A proline, set between a histidine and a leucine in a surface loop, marks the binding site on this TssQ family T6SS-associated lipoprotein from Gammaproteobacteria. Nearby lie aromatic rings and several glutamates.

Target sequence: MVSKKIAVSPVRGARLALVFAFTALLGACAANKPKPVAAPPPDPAEVARQQAEARGKEMLAKGVGEYEAGSYAQAEATLLSPDIWAASDTVKIAALKHLAFTYCVTERPALCRQSFERALQLDPNFDLTPAEHNHPLWGPEFKYAKQTQ

Starting binder, a helical miniprotein of 67 residues: SEEEERREARRAYVKAQKAFAREARKKGRSPGEALTEDTAETDAFMRKLLGKDADNYEKIKKILSKR

Computed backbone of the complex, before any changes:
Amino acid sequence: MVSKKIAVSPVRGARLALVFAFTALLGACAANKPKPVAAPPPDPAEVARQQAEARGKEMLAKGVGEYEAGSYAQAEATLLSPDIWAASDTVKIAALKHLAFTYCVTERPALCRQSFERALQLDPNFDLTPAEHNHPLWGPEFKYAKQTQ
Amino acid sequence: SEEEERREARRAYVKAQKAFAREARKKGRSPGEALTEDTAETDAFMRKLLGKDADNYEKIKKILSKR
């Protein structure tokens, strides 16, 4: 506990010289004090992955927004962007879900099902939310995709 | 054939969704978000558009669910 037997007790007041000497030693210790370890420079490969992830997320948000606006041709093109496919599986799966939605609401049920199948290949635990699950256009295609995994 | 029946039911449902999307835009709502979730509001609107007789909406949903 008391690493402070600084109680070097009686040294204190009467021994200003000791405090001064101790101060000098402290200065030497400060000179030998382990300098803060500078953070290593960012790994260029990690920086590249982070930049690819940021671009993928931006493109995903754009494609989801286009889907939500009902701009299905634009959403399809955006969600097929190479920036998404260079990003993480999390970004890819979200893009594949919205591609499936886009395909199913534009009378392309086979592409809808294939998009769900690709999402399930990336993550077998991928699932639709309860609010999404029973949609008449894509609910049956998602059910089929799950049954054939 | 069953596949033709599914295609026709799908086309009818898609047409009704386009009408829903137009109404959502008039009210300042996101049409894709509103159509993505299975909500009572969406279901009631689709039933109104597709169910000219009491069973038509349910028949369309049943045909589509056979996938």

All structures and outcomes here are computed rather than measured, with each change judged from its predicted interface. Every step edits the binder and is compared with the baseline, the best design so far.

Binder Arg10, in helix 1, rests against target Glu107 and Pro109, while binder Glu33 sits near the like charge of target Glu68. What does Arg10→Phe/Glu33→Asp do? It is predicted to weaken binding greatly, leaving no reliable placement for the binder. Losing a positive charge near Glu107 may contribute, and aspartate keeps the negative charge at position 33.

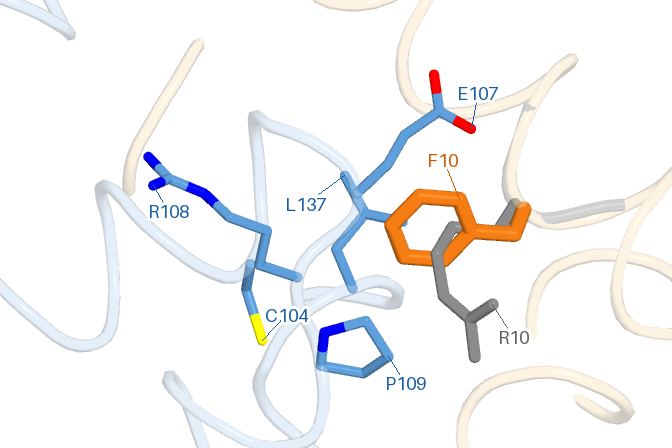
Arg10→Phe overlaid on the baseline pose near target Glu107 and Pro109, with the old side chain gray, the new one orange and target residues blue. These views use one predicted model apiece and draw its polar contacts as dashes; the text goes by what most predictions agree on, which may be fewer bonds.

What about Arg25→Tyr/Arg67→His, when binder Arg25 hydrogen-bonds to the backbone of target Ala69, and binder Arg67 touches target Pro140 and pairs with Glu141, close to Arg113? The pair is predicted to be neutral and is not kept. Tyr25 makes no lasting contact, while His67 hydrogen-bonds to the Pro140 backbone and lies against Pro140, Glu141 and Tyr144. These contacts, with less repulsion from Arg113, may offset the lost bonds.

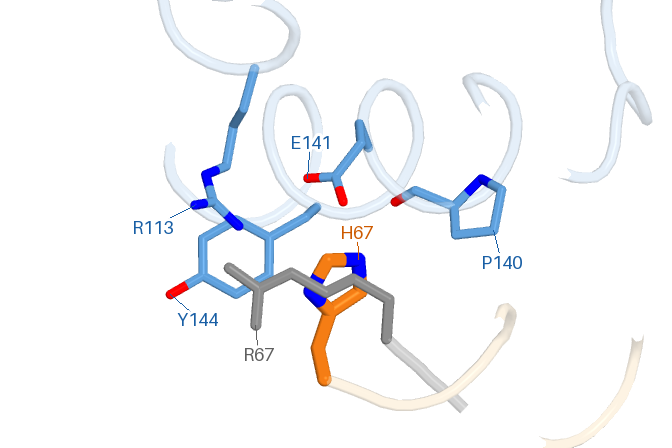
Arg67→His beside target Arg113, Pro140, Glu141 and Tyr144.

How does Arg10→Met/Arg67→Ile fare, making the side chains beside target Glu107 and Glu141 nonpolar? This is a far poorer predicted binder, with no trustworthy pose. Removing positive charge near both glutamates is a plausible cause. Since the previous step tolerates losing Arg67, suspicion falls more on position 10.

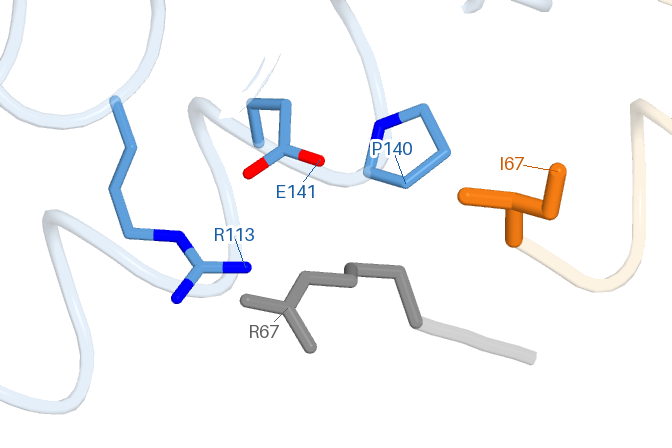
Arg67→Ile with target Arg113, Pro140 and Glu141.

Binder Gln17 hydrogen-bonds to target His135, and Arg25, further along helix 1, to the backbone of target Ala69. What follows from Gln17→His/Arg25→Ser? The edits are expected to hurt badly, and the binder's position becomes uncertain. A rigid ring may not reproduce glutamine's bonding geometry, and serine lacks arginine's reach, so either could be responsible.

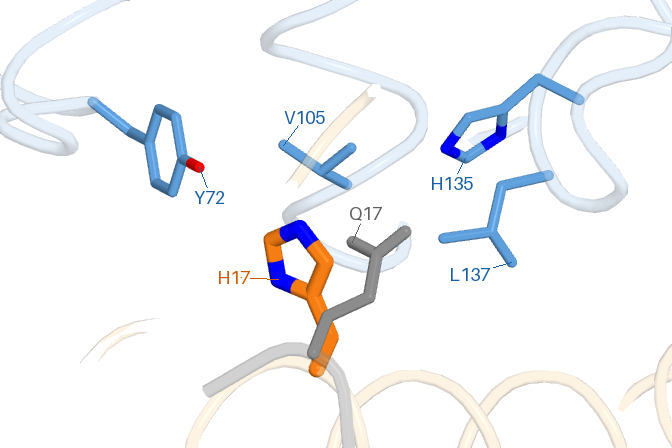
Gln17→His overlaid on the baseline pose among target Tyr72, Val105, His135 and Leu137.

Binder Thr36, in helix 2, hydrogen-bonds to target Tyr67 and nestles against Phe101, Glu132 and Trp138. In the following loop, binder Asp38 bonds backbone to backbone with target Ala131. What comes of Thr36→Trp/Asp38→Thr? It is predicted to be strongly deleterious, and no dependable complex emerges. Tryptophan may be too large for threonine's space, though its effect is not isolated.

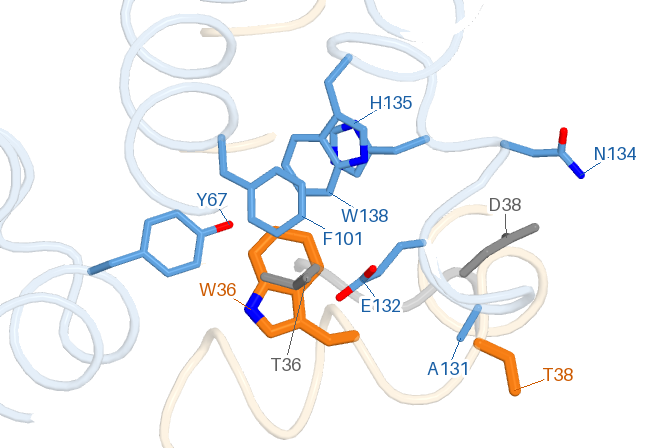
Thr36→Trp/Asp38→Thr overlaid on the baseline pose near target Tyr67, Phe101, Ala131 and Trp138.

Binder Ala24 has no regular contact with the target, and Ser65, in helix 4, only grazes target Pro140. What is the effect of Ala24→Leu/Ser65→Leu? The result is a far better predicted binder and becomes the baseline. Leu65 lies against target Pro136 and Pro140, while Leu24 stays off the interface. Covering the nonpolar proline rings is the likelier explanation, although Leu24 could contribute within the binder.

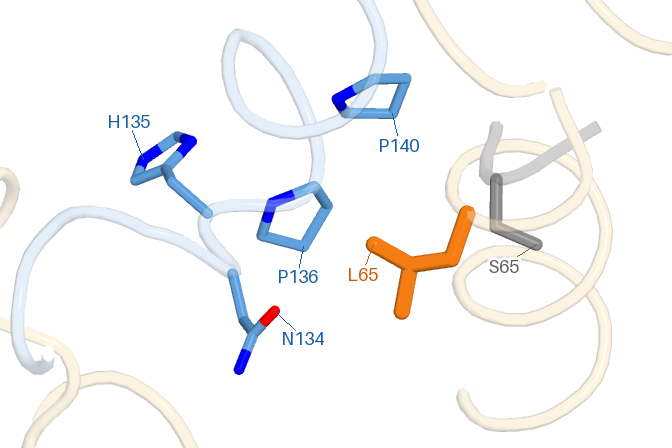
Ser65→Leu beside target Pro136 and Pro140.

The backbone of binder Leu35 hydrogen-bonds to target His135, as that of Asp38 does to target Ala131. Where does Leu35→Ala/Asp38→His lead? It is predicted to weaken binding sharply and is dropped. Both bonds survive, His38 meets target Asn134 and Pro136, and binder Pro31 reaches target Glu68. These contacts do not explain the decline.

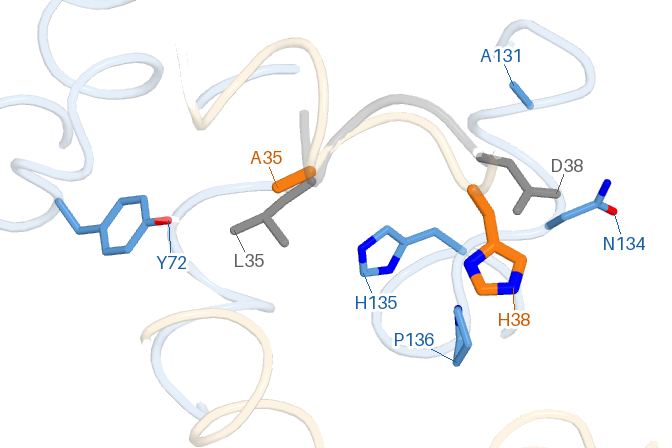
Leu35→Ala/Asp38→His with target Tyr72, Ala131, Asn134, His135 and Pro136.

And Asp38→His/Leu65→Ser, which changes the aspartate by target Ala131 and the leucine on the target's prolines? This variant is a poorer predicted binder. His38 lies along target Asn134, His135 and Pro136 without the Ala131 bond, and binder Lys61 touches Pro136, but Ser65 merely brushes Pro140. With Leu24 still present, the result supports the idea that leucine at 65 matters.

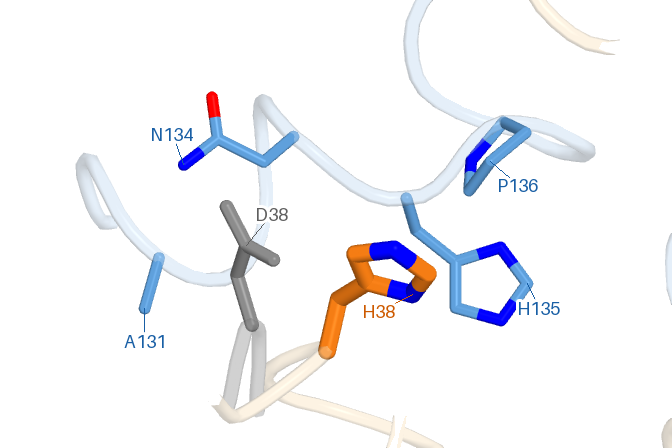
Asp38→His near target Ala131, Asn134, His135 and Pro136.

Binder Leu49, in helix 3, makes no stable target contact, and Asp38 still bonds to target Ala131. What happens with Asp38→His/Leu49→Lys? The pair is predicted to be beneficial, and both edits join the baseline. His38 keeps that bond, adds a backbone hydrogen bond to target Asn134, and leans on Asn134 and Pro136. Helix 1 also trades contacts, with binder Arg10 moving from target Pro109 to Leu137 and binder Lys18 reaching target Tyr72. A closer fit to the loop may help, but His38 also appears in poorer variants, so Lys49 may matter despite remaining off the interface.

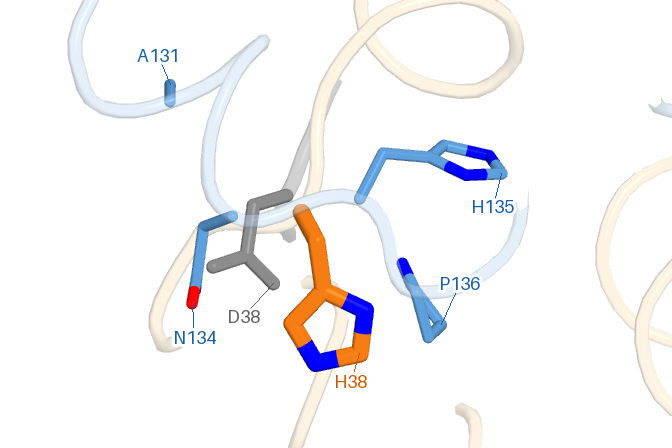
Asp38→His alongside target Ala131, Asn134, His135 and Pro136.

Binder Arg10 now rests on target Leu137, and binder Arg11 forms a salt bridge with target Glu107. How does the design respond to Arg10→Tyr/Arg11→Asn? The change is expected to hurt severely, and the binder cannot be placed with confidence. Neither replacement is charged, which probably costs helix 1 its attraction to Glu107.

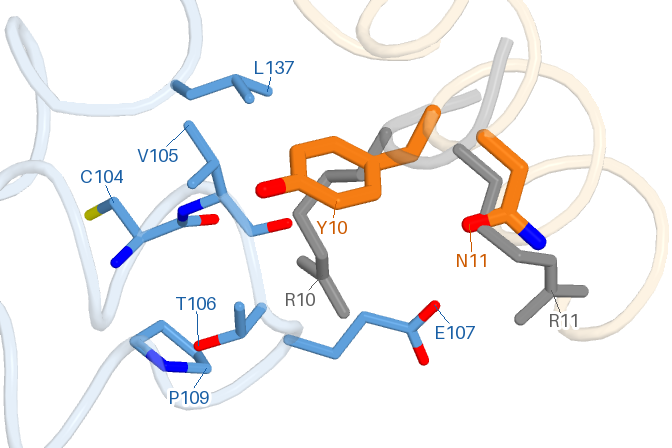
Arg10→Tyr/Arg11→Asn overlaid on the baseline pose near target Glu107, Pro109 and Leu137.

Binder Arg25 now hydrogen-bonds to the backbone of target Glu68, a residue that binder Gly32 just skims. What does Arg25→Phe/Gly32→Pro bring? It gives a much poorer predicted binder with no settled pose. Phenylalanine cannot make arginine's bond, but an aromatic residue is tolerated there in an earlier step, so proline's constraint on helix 2 may be the larger problem.

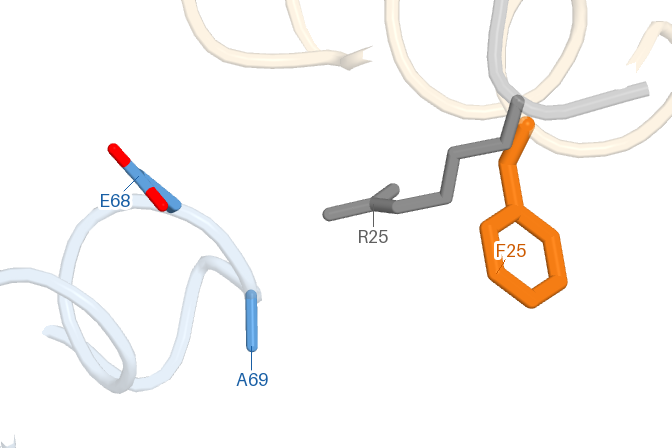
Arg25→Phe with target Glu68 and Ala69.

What of Arg11→Met/Arg25→Gln, which replaces the binder's partners for target Glu107 and the Glu68 backbone? Binding is predicted to weaken greatly. Met11 scarcely reaches Glu107 and Gln25 has no steady partner, although binder Arg7 now touches Glu107. The lost salt bridge is a likely contributor, but it cannot be separated from the lost hydrogen bond.

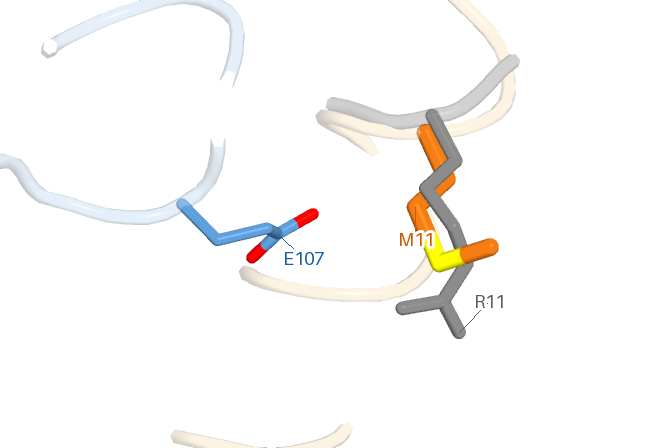
Arg11→Met beside target Glu107.

With binder Arg10 on target Leu137 and binder Gly32 at the edge of target Glu68, how does Arg10→Glu/Gly32→Glu turn out? It is predicted to be highly deleterious, with no credible arrangement of the complex. The new carboxylates would lie near target Glu107 and Glu68, so repulsion is a reasonable inference.

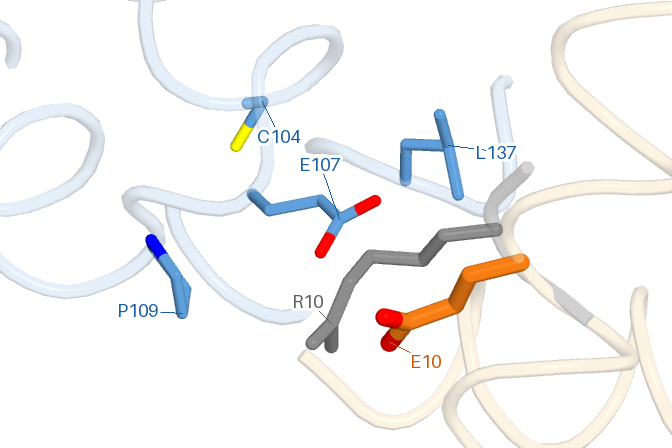
Arg10→Glu overlaid on the baseline pose near target Cys104, Glu107, Pro109 and Leu137.

Binder Thr36 touches target Phe101, and binder His38 engages target Ala131, Asn134 and Pro136. What does Thr36→Ala/His38→Gly change? The pair is predicted to be about neutral, and the baseline stands. Neither new residue holds a contact, but the binder shifts, bringing its Arg10 to target Pro109 and its Val14 to target Glu107 and Leu137. That repositioning may compensate, suggesting that neither old side chain is indispensable.

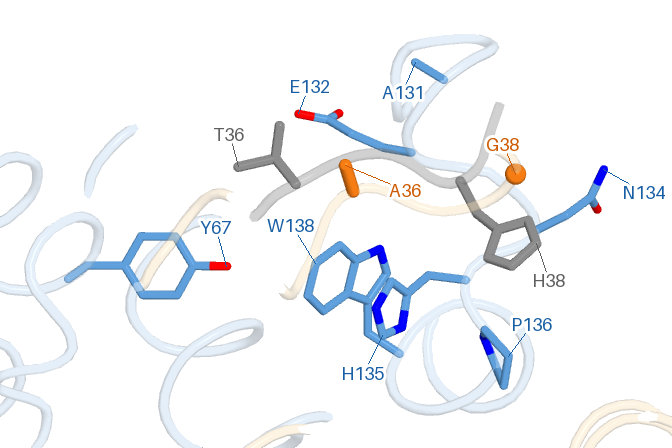
Thr36→Ala/His38→Gly with target Tyr67, Ala131, Asn134 and Pro136.

Binder Leu35 now touches target Glu68 and hydrogen-bonds through its backbone to target Tyr67, while binder Leu64 covers target Pro136 and Leu137. What results from Leu35→Ala/Leu64→Ile? The edits are predicted to strengthen binding and are carried forward. Both residues keep those partners, and Ala35 also settles against Tyr67. Binder Gln17 gains a hydrogen bond to Tyr67 and binder Val14 meets target Tyr72, although Arg25 loses its bond. The smaller residue may let the helices sit closer to the tyrosines. Yet Ala35 also occurs in a far poorer variant lacking Lys49 and Ile64, so any benefit seems to depend on context.

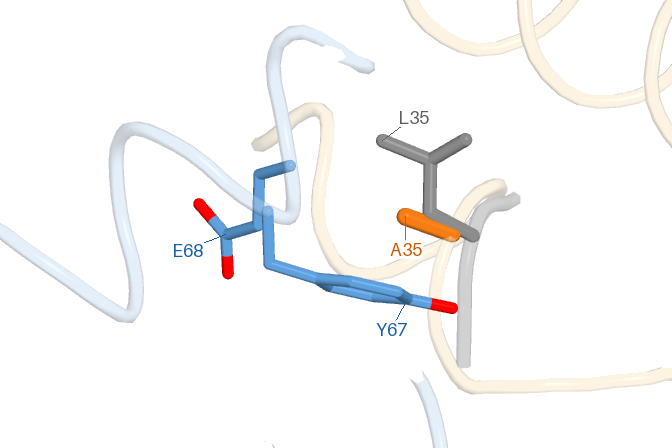
Leu35→Ala beside target Tyr67 and Glu68.

Binder Ala35 lies against target Tyr67 and Glu68, and binder Thr36 against Tyr67 and Phe101. How does Ala35→Leu/Thr36→Ser compare? It is expected to hurt a great deal and is not kept. Leu35 retains alanine's contacts, but Ser36 touches only Phe101. Gln17 loses target Tyr67 and Val14 loses target Tyr72, even as Arg25 regains its bond. A looser fit around the tyrosines is the likely cost, arising from either edit or both.

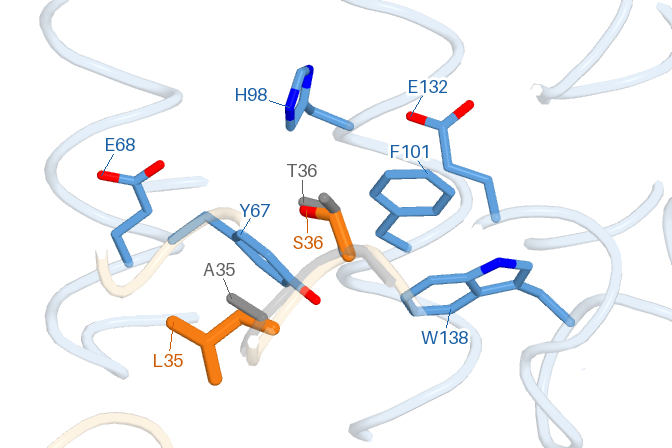
Ala35→Leu/Thr36→Ser with target Tyr67, Glu68, Phe101 and Trp138.

Binder Gln17 hydrogen-bonds to target Tyr67 and His135, whereas binder Arg67 now has no persistent contact. What does Gln17→Glu/Arg67→Lys do? It makes a far poorer predicted binder. Glu17 still bonds to His135 but loses Tyr67, and Lys67 remains unengaged. Position 17 is the likelier cause, since glutamate lacks the amide's hydrogen-bond donor and brings a charge into the interface.

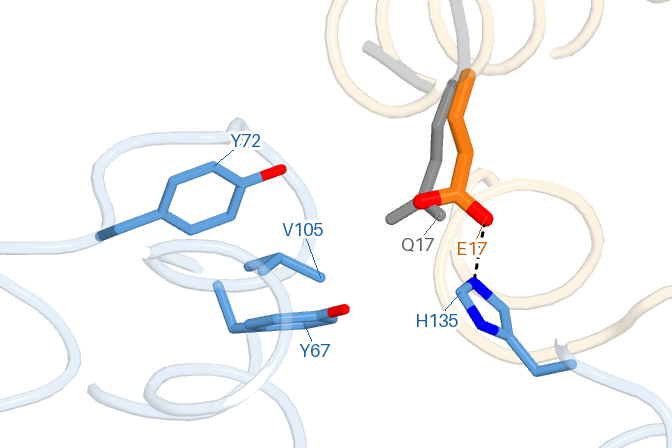
Gln17→Glu among target Tyr67, Tyr72, Val105 and His135.

The best design overall carries Ala24→Leu/Leu35→Ala/Asp38→His/Leu49→Lys/Leu64→Ile/Ser65→Leu. It is a far better predicted binder than the start, with a confidently modelled interface.

Final sequence: SEEEERREARRAYVKAQKAFARELRKKGRSPGEAATEHTAETDAFMRKKLGKDADNYEKIKKIILKR

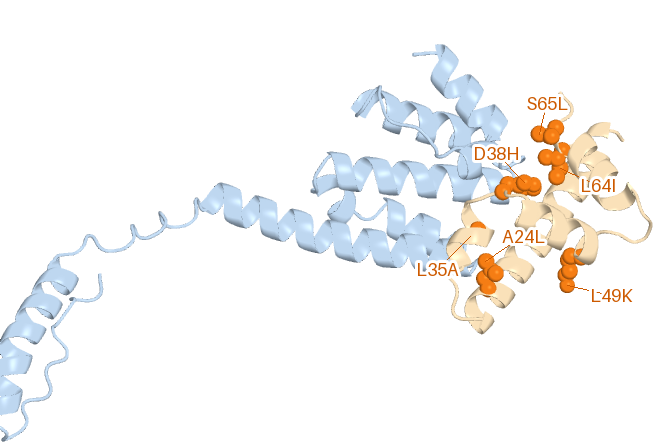
The final complex, with the target pale blue, the binder pale orange and side chains that differ from the start as orange spheres.

What, then, does this target want? Because the edits come in pairs, preferences at single positions remain inferences. The predictions favor nonpolar side chains at binder positions 64 and 65, over target Pro136 and Leu137, with binder Tyr13 and His38 lining the same loop. They favor arginines at 10 and 11 near target Glu107, and a neutral amide at 17 bridging target Tyr67 and His135. In the final setting, compact Ala35 and Thr36 fit against the target surface formed by Tyr67, Glu68 and Phe101, while binder Val14 and Lys18 cover target Tyr72.

Binder positions 25, 38 and 67 each tolerate some change, depending on the accompanying edit. The predictions argue against stripping positive charge from positions 10 and 11, adding acids at 10, 17 or 32, and placing proline at 32 or a bulky ring at 36.